The target was a Cro/CI family transcriptional regulator of prophage MuSo1, from an unclassified Marinomonas.

Target sequence: MTLDSNSRDIAMYARGDSMEPTIYSGDSLVIDKTMSSVTSDGGIYVINYDGELFVQRVQKQFHGTVEITSDNKNYGDIVIPSSDLNTLRIIGRVVWSGHPMI

The starting design, a 65-residue minibinder: SGVEPVKSARAILEMLELFLEQPRGTEAEIRQNFRIILSVAKELGADLDEYRRLFRKALAKWRAQ

The two are predicted to dock like this:
């Protein structure tokens, strides 16, 4: 599904377990699309990486490098050098998440 | 983890109710999160007055804590 480029804001459900215990599959996500710049302190973002959408922890590092981290430590991290940043698009920052109690 | 967009006004109302049960952060952050939810609800054709009424009640309760 292609995100509407005119929408400032999005709501999504997470699918998969790579962000456990921070985000579980089925969690509701509120995303602020105006927050599309990654900081050195990092945050949880919805990203388009190589044509697919993911929710991951993203952090800017030295020399323009970006690290994509899974909070579930059974998954590996991805390091994107500045020369490959065209494969990564920041959709927006997750500013709230909720785990359904039912 | 992958993501799926919320696609219906009923689903976004369920998300609003979940959000109102678990508000976190400062009042400014709570209001901004509500504004985002309201924006999505508007795109899906929801009755925004109902959403605003629910939020005002929830915010008053949150402030009383």
């Amino acid at each position: 599904m292609t995100l509407d480029s005119n929408s400032r804001d999005i709501a999504m459900y997470a699918r998969g377990d790579s962000m456990e215990p921070t985000i579980y599959s089925g969690d509701s996500l509120v995303i602020d699309k105006t927050m599309s710049s990654v900081t050195s302190d990092g945050g949880i973002y919805v990203i388009n990486y190589d044509g697919e959408l993911f929710v991951q922890r993203v952090q800017k590092q030295f020399h323009g490098t970006v690290e994509i981290t899974s909070d579930n430590k059974n998954y590996g991290d991805i390091v994107i050098p500045s020369s490959d940043l065209n494969t990564l698009r920041i959709i927006g920052r997750v500013v709230w998440s909720g785990h359904p109690m039912i | 983890s992958g993501v799926e967009p919320v696609k219906s006004a009923r689903a976004i109302l369920e998300m609003l109710e979940l959000f109102l049960e678990q508000p976190r952060g400062t009042e400014a952050e709570i209001r901004q999160n509500f504004r985002i939810i309201l924006s999505v609800a508007k795109e899906l054709g929801a009755d925004l007055d109902e959403y605003r009424r629910l939020f005002r009640k929830a915010l008053a309760k949150w402030r009383a804590q």

The site consisted mostly of target strands, spanning Asp9 to Arg15, Ser28 to Asp32, Leu53 to Gln56 and Val95 to Gly98, together with adjoining loops. The binder paired its N-terminal strand with the target's backbone and laid its first two helices across the neighboring surface. All structures here were predicted, and every effect on binding was a computational judgment of the modelled interface rather than a measurement.

The first mutant changed binder serine 1 to aspartate, and it underperformed the starting design, the initial baseline, in silico. Ser1 had hydrogen-bonded to target Gly16 and Ser18 and paired backbones with Val55. Aspartate could not be placed confidently, but its charge may have been unwelcome so close to backbone carbonyls.

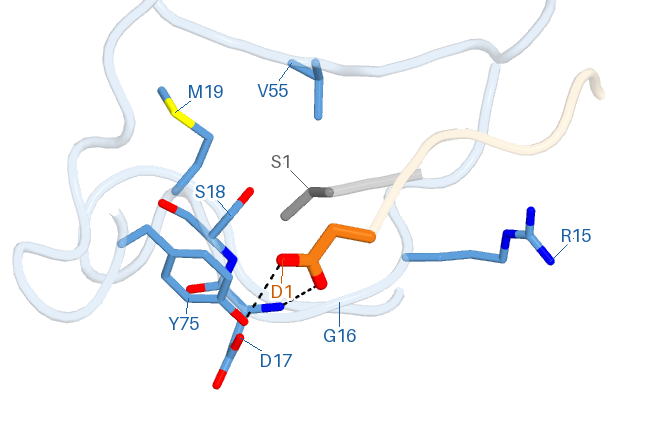
Binder serine 1 (gray) to aspartate (orange), with target residues in blue, including Gly16, Ser18 and Val55. Here and below, any dashes link polar atoms that lie close in one sampled model; the discussion ignores those that don't recur across predictions.

Computed binding went down when binder leucine 18 was changed to threonine. From the first helix, Leu18 had rested against target Trp96, Gly98, His99 and Pro100. Threonine's position was uncertain, though a shorter, more polar side chain would probably cover that patch less well.

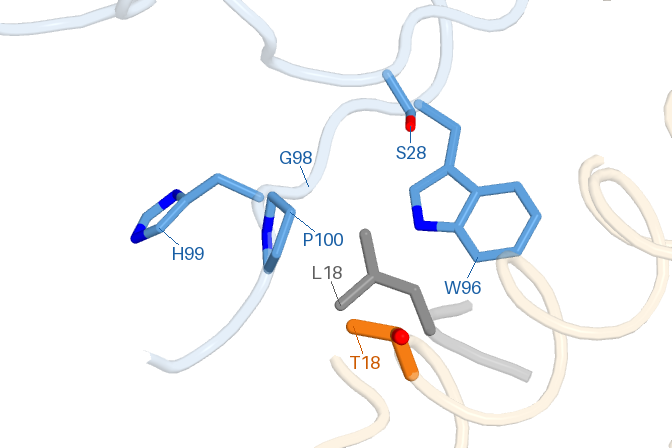
Binder leucine 18 to threonine, near target Trp96, His99 and Pro100.

Serine 1 to valine, combined with glutamine 22 to serine, had a negative predicted effect. Valine lacks the hydroxyl that binder Ser1 offered the target loop, while binder Gln22 had only grazed the region from target Trp96 to Met101. Neither replacement was modelled reliably, and their effects could not be separated.

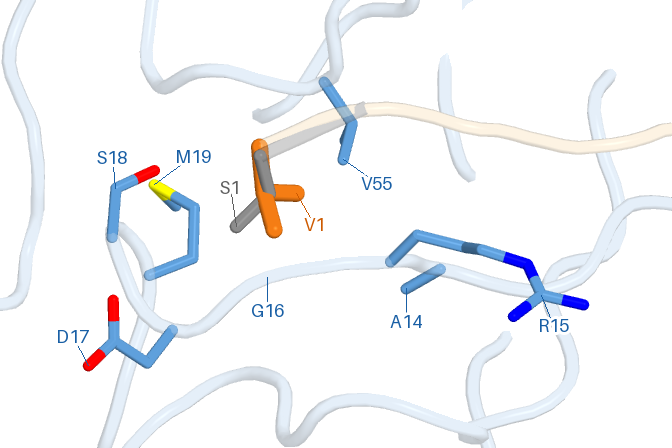
Binder serine 1 to valine, near target Gly16, Ser18 and Val55.

A mutant pairing glycine 2 to alanine with leucine 18 to lysine underperformed in silico. Binder Gly2 had shared a backbone hydrogen bond with target Arg15, and Leu18 had covered the patch around target Trp96. With no dependable geometry for the new residues, crowding in the strand and charge on that patch were both possible causes.

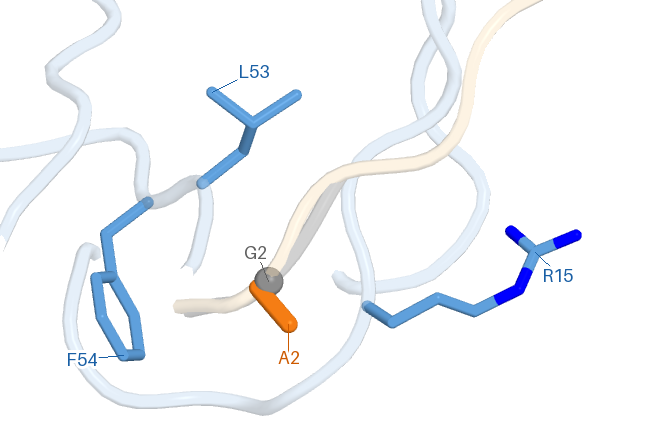
Binder glycine 2 to alanine, near target Arg15, Leu53 and Phe54.

Changing glutamate 4 to phenylalanine and glutamine 22 to asparagine lowered computed binding. In the binder strand, Glu4 had paired backbones with target Tyr13 and lain along Arg15, forming a salt bridge. Phenylalanine cannot supply that charge, although neither new residue was placed with confidence and either could have contributed.

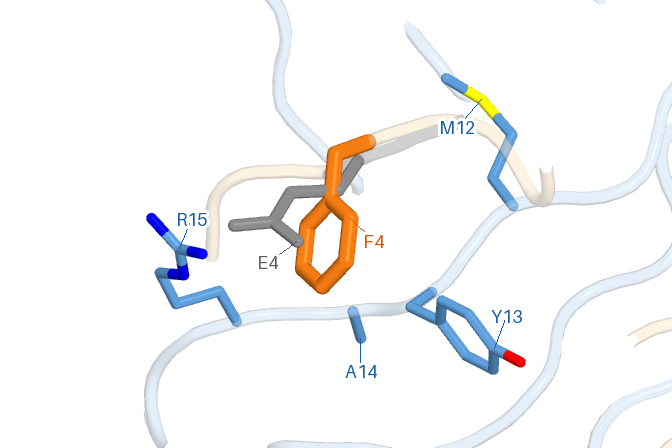
Binder glutamate 4 to phenylalanine, near target Tyr13 and Arg15.

In the binder's second helix, glutamine 32 to glutamate plus isoleucine 37 to leucine had a strongly negative predicted effect. Gln32 had brushed target Asp32, and Ile37 had leaned on target Val30. The new arrangement was unresolved, but repulsion between acids, a poorer hydrophobic fit, or both might account for the loss.

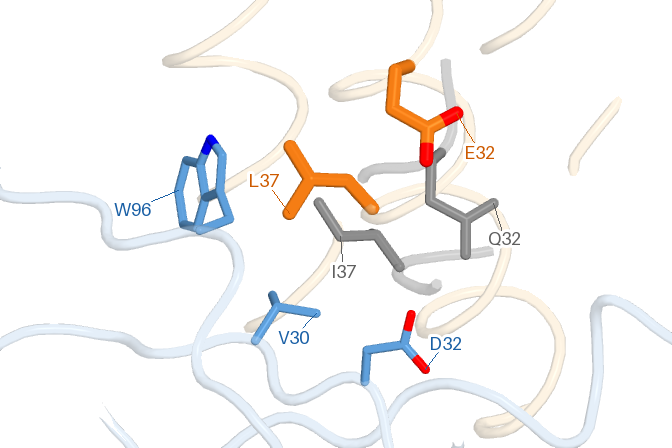
Binder isoleucine 37 to leucine and glutamine 32 to glutamate, near target Val30, Asp32 and Trp96.

Binder alanine 11 to methionine sent computed binding sharply down. This first-helix alanine had made only glancing contact with target Tyr13. Methionine had no well-defined placement, and a large nonpolar side chain may have fitted badly beside the ring.

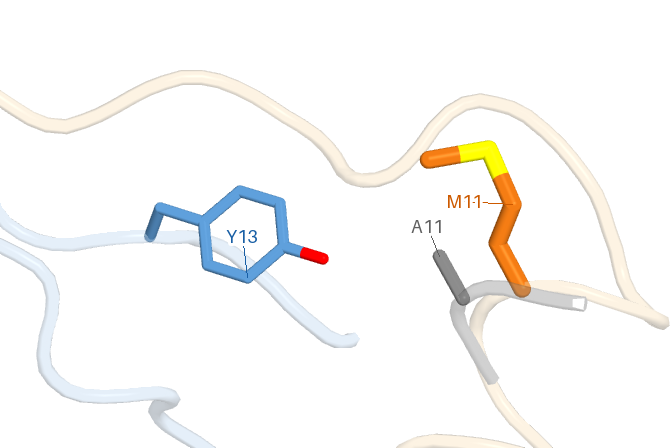
Binder alanine 11 to methionine, beside target Tyr13.

Binder alanine 11 to aspartate sent computed binding sharply up, and this mutant became the baseline. Like alanine, Asp11 only skimmed target Tyr13. Elsewhere, the backbone of binder Gln22 gained a hydrogen bond to target Trp96, and binder Glu43 settled against target Ser7. A small shift in seating was plausible, but the local contacts did not explain so large a gain.

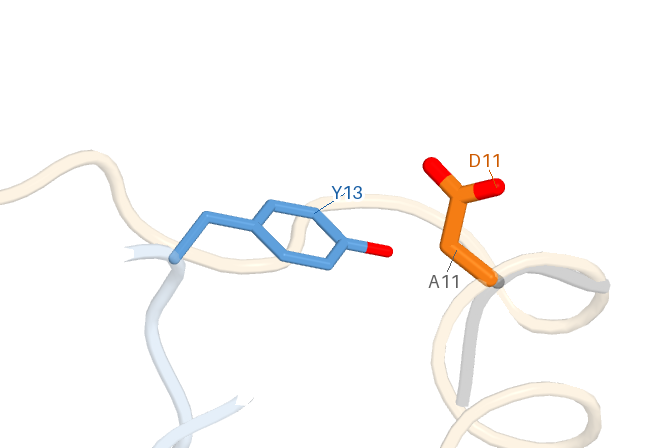
Binder alanine 11 to aspartate, beside target Tyr13.

The predicted effect of glutamate 21 to arginine was neutral, and the substitution was not kept. Neither side chain engaged the target steadily from this first-helix position. Binder Gln22 lost a hydrogen bond to the backbone of target His99, at no apparent cost.

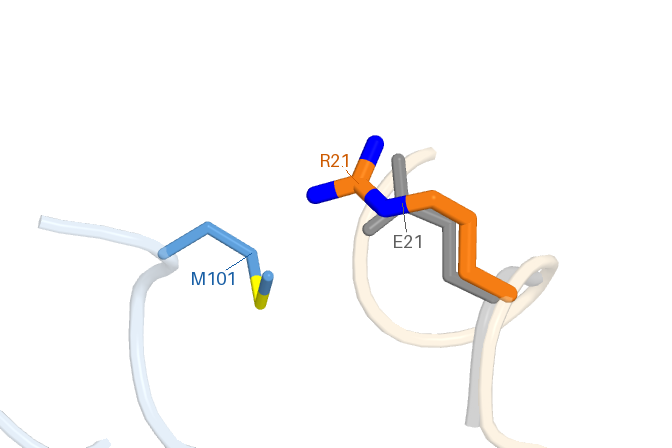
Binder glutamate 21 to arginine, near target Met101.

With leucine 13 changed to lysine, the binder outperformed the baseline in silico, so Lys13 was carried forward alongside Asp11. Neither residue at this first-helix position held a lasting target contact, though binder Asp11 now packed against target Tyr13. The benefit was presumably indirect, perhaps because lysine suits a helix surface better than leucine does.

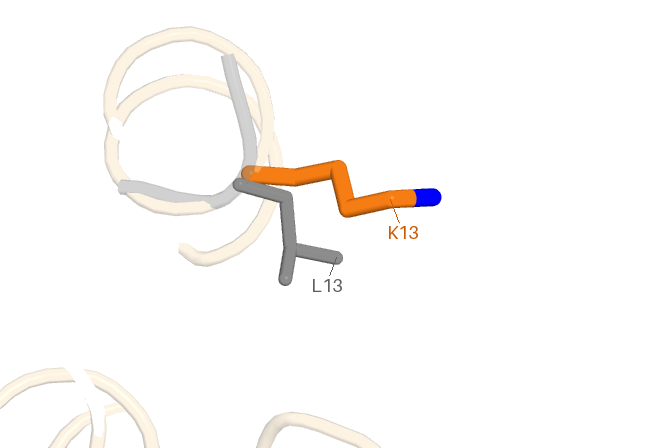
Binder leucine 13 to lysine, with no target residue close enough to draw.

Phenylalanine 19 to leucine underperformed badly in silico. Both side chains reached target Trp96 from the binder's first helix, so a lost contact was not the explanation. The broad aromatic ring probably matched the tryptophan, or supported the binder's own fold, in a way that leucine could not.

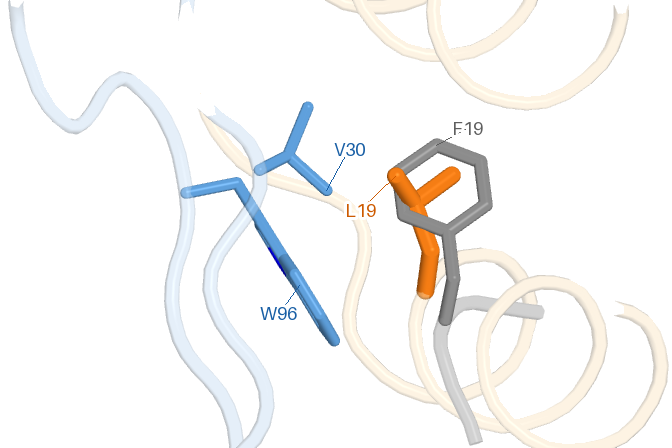
Binder phenylalanine 19 to leucine, near target Val30 and Trp96.

For binder aspartate 11 to isoleucine, the predicted effect was strongly negative. Asp11 had rested on target Tyr13, whereas isoleucine could not be positioned reliably. Together with the methionine result, this suggested that the position tolerated bulky hydrophobic side chains poorly.

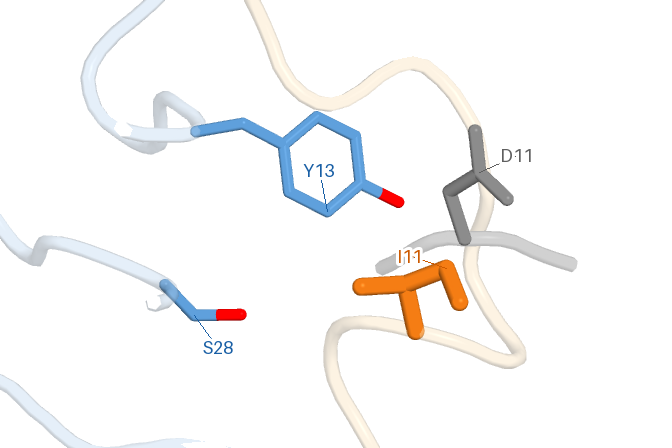
Binder aspartate 11 to isoleucine, near target Tyr13 and Ser28.

Glutamate 17 to leucine left computed binding about level, and the baseline stood. Neither residue made a persistent target contact from the binder's first helix, which may be why the loss of charge mattered little.

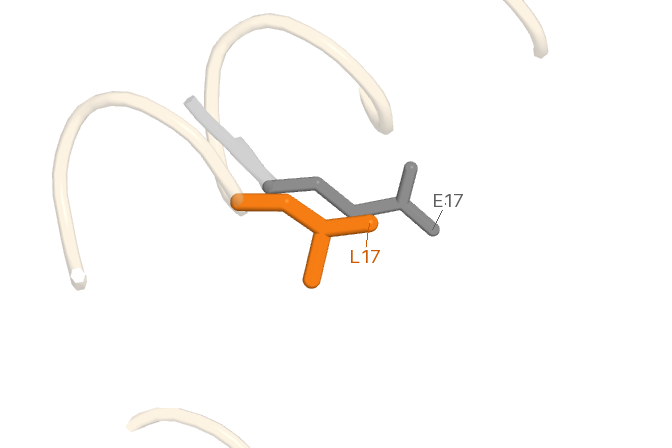
Binder glutamate 17 to leucine, with no target residue close enough to draw.

Isoleucine 12 to leucine with aspartate 49 to glutamate roughly matched the baseline in silico, and neither was retained. Binder residue 12 grazed target Ala11 in both forms, and residue 49, in the third helix, had no steady target partner. Binder Met15 gained packing against target Tyr13 as Asp11 lost it, possibly an even trade.

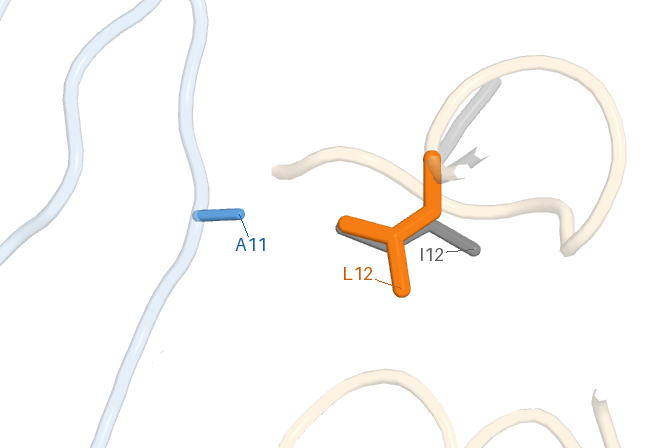
Binder isoleucine 12 to leucine, near target Ala11.

Combining glutamate 17 to leucine with asparagine 33 to threonine raised computed binding, and both entered the baseline. Leu17 still had no stable target contact. In the second helix, Asn33 had lain against target Val95, whereas Thr33 met target Val30 and Trp96, and binder Gln32 gained a hydrogen bond to target Asp32. Since Leu17 alone had been neutral, threonine was the likelier cause, perhaps because its methyl group suited those nonpolar neighbors, although it was not tested by itself.

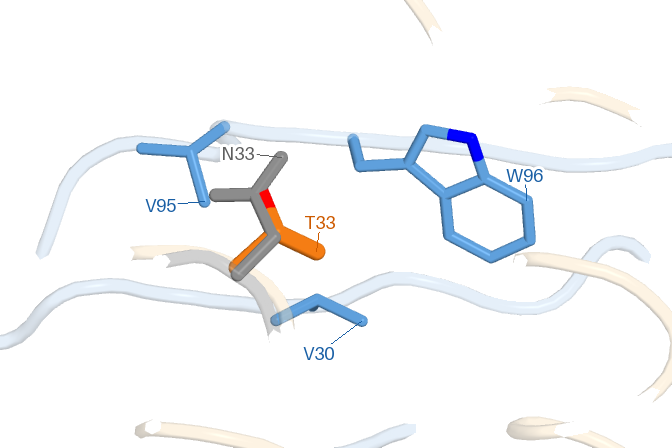
Binder asparagine 33 to threonine, near target Val30, Val95 and Trp96.

Leucine 18 to tryptophan had a negative predicted effect. The larger ring kept leucine's contacts with target His99 and Pro100 and reached Met101, but gave up Trp96 and Gly98. Binder Ser39 also lost its hydrogen bond to target Asp9. Tryptophan seemed too large to sit where leucine had.

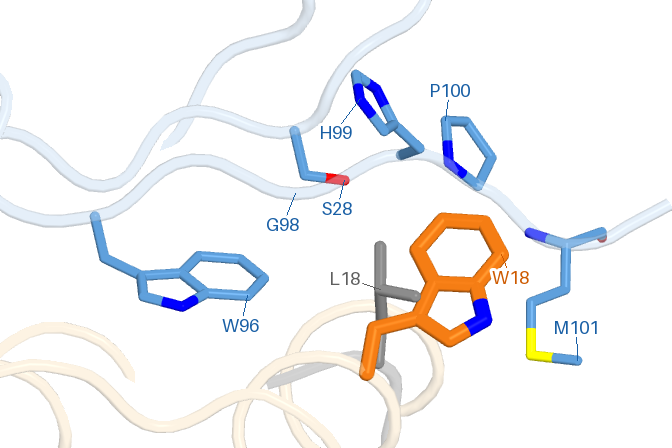
Binder leucine 18 to tryptophan, near target Trp96, Gly98, His99, Pro100 and Met101.

Returning binder aspartate 11 to alanine made little difference in silico, so Asp11 stayed. Packing against target Tyr13 faded to a light touch. Aspartate's earlier advantage therefore appeared to depend on context, and the intervening substitutions may have made it dispensable.

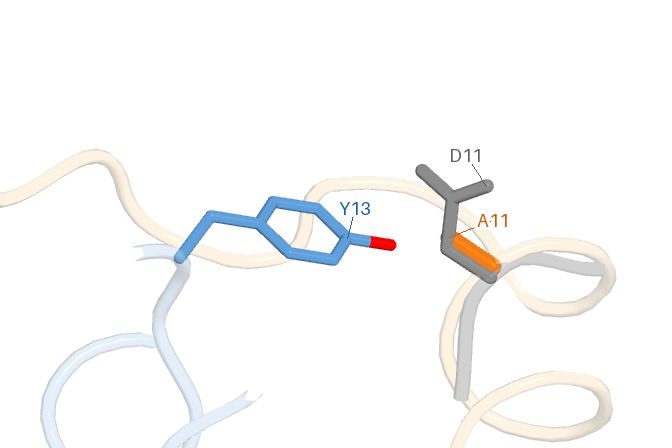
Binder aspartate 11 to alanine, beside target Tyr13.

The best design carried alanine 11 to aspartate, leucine 13 to lysine, glutamate 17 to leucine and asparagine 33 to threonine. It far outperformed the start in silico, and its interface was predicted with confidence.

Final sequence: SGVEPVKSARDIKEMLLLFLEQPRGTEAEIRQTFRIILSVAKELGADLDEYRRLFRKALAKWRAQ

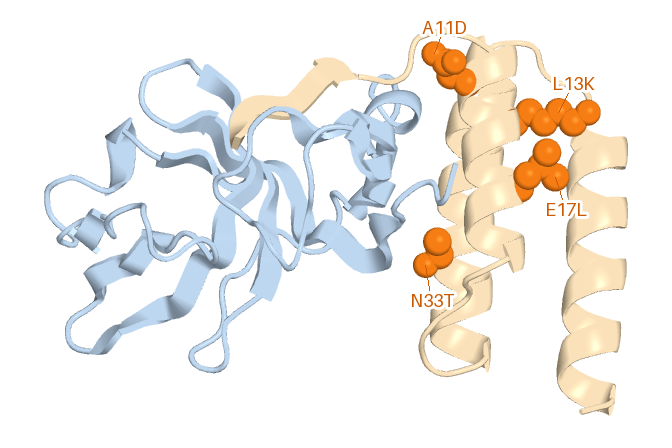
The final complex, with the target pale blue, the binder pale orange and side chains that differ from the start as orange spheres.

Overall, the predictions favored a binder strand paired with the target's backbone, with a small hydrogen-bonding serine at position 1. Binder Val3 filled a hydrophobic patch of target Met12, Val46, Leu53 and Val55, and binder Val6 lay over target Ala11 to Tyr13, though neither was varied. Glycine at 2 and an acid at 4, facing target Arg15, looked worth keeping, on the evidence of paired substitutions only.

Around target Trp96 and Val30, the models preferred a medium-sized leucine at binder position 18, an aromatic phenylalanine at 19 and probably threonine at 33. Binder Met15, Ile36, Ile37 and Val40 extended the nonpolar face, while Gln32 and Ser39 offered neutral hydrogen-bonding partners to target aspartates. Position 11 did best with a compact residue, aspartate or, in the final context, alanine, and lysine was favored over leucine at 13, away from the interface. The predictions argued against aspartate at 1, bulky hydrophobic residues at 11, small polar or oversized residues at 18, and trading the ring at 19 for leucine.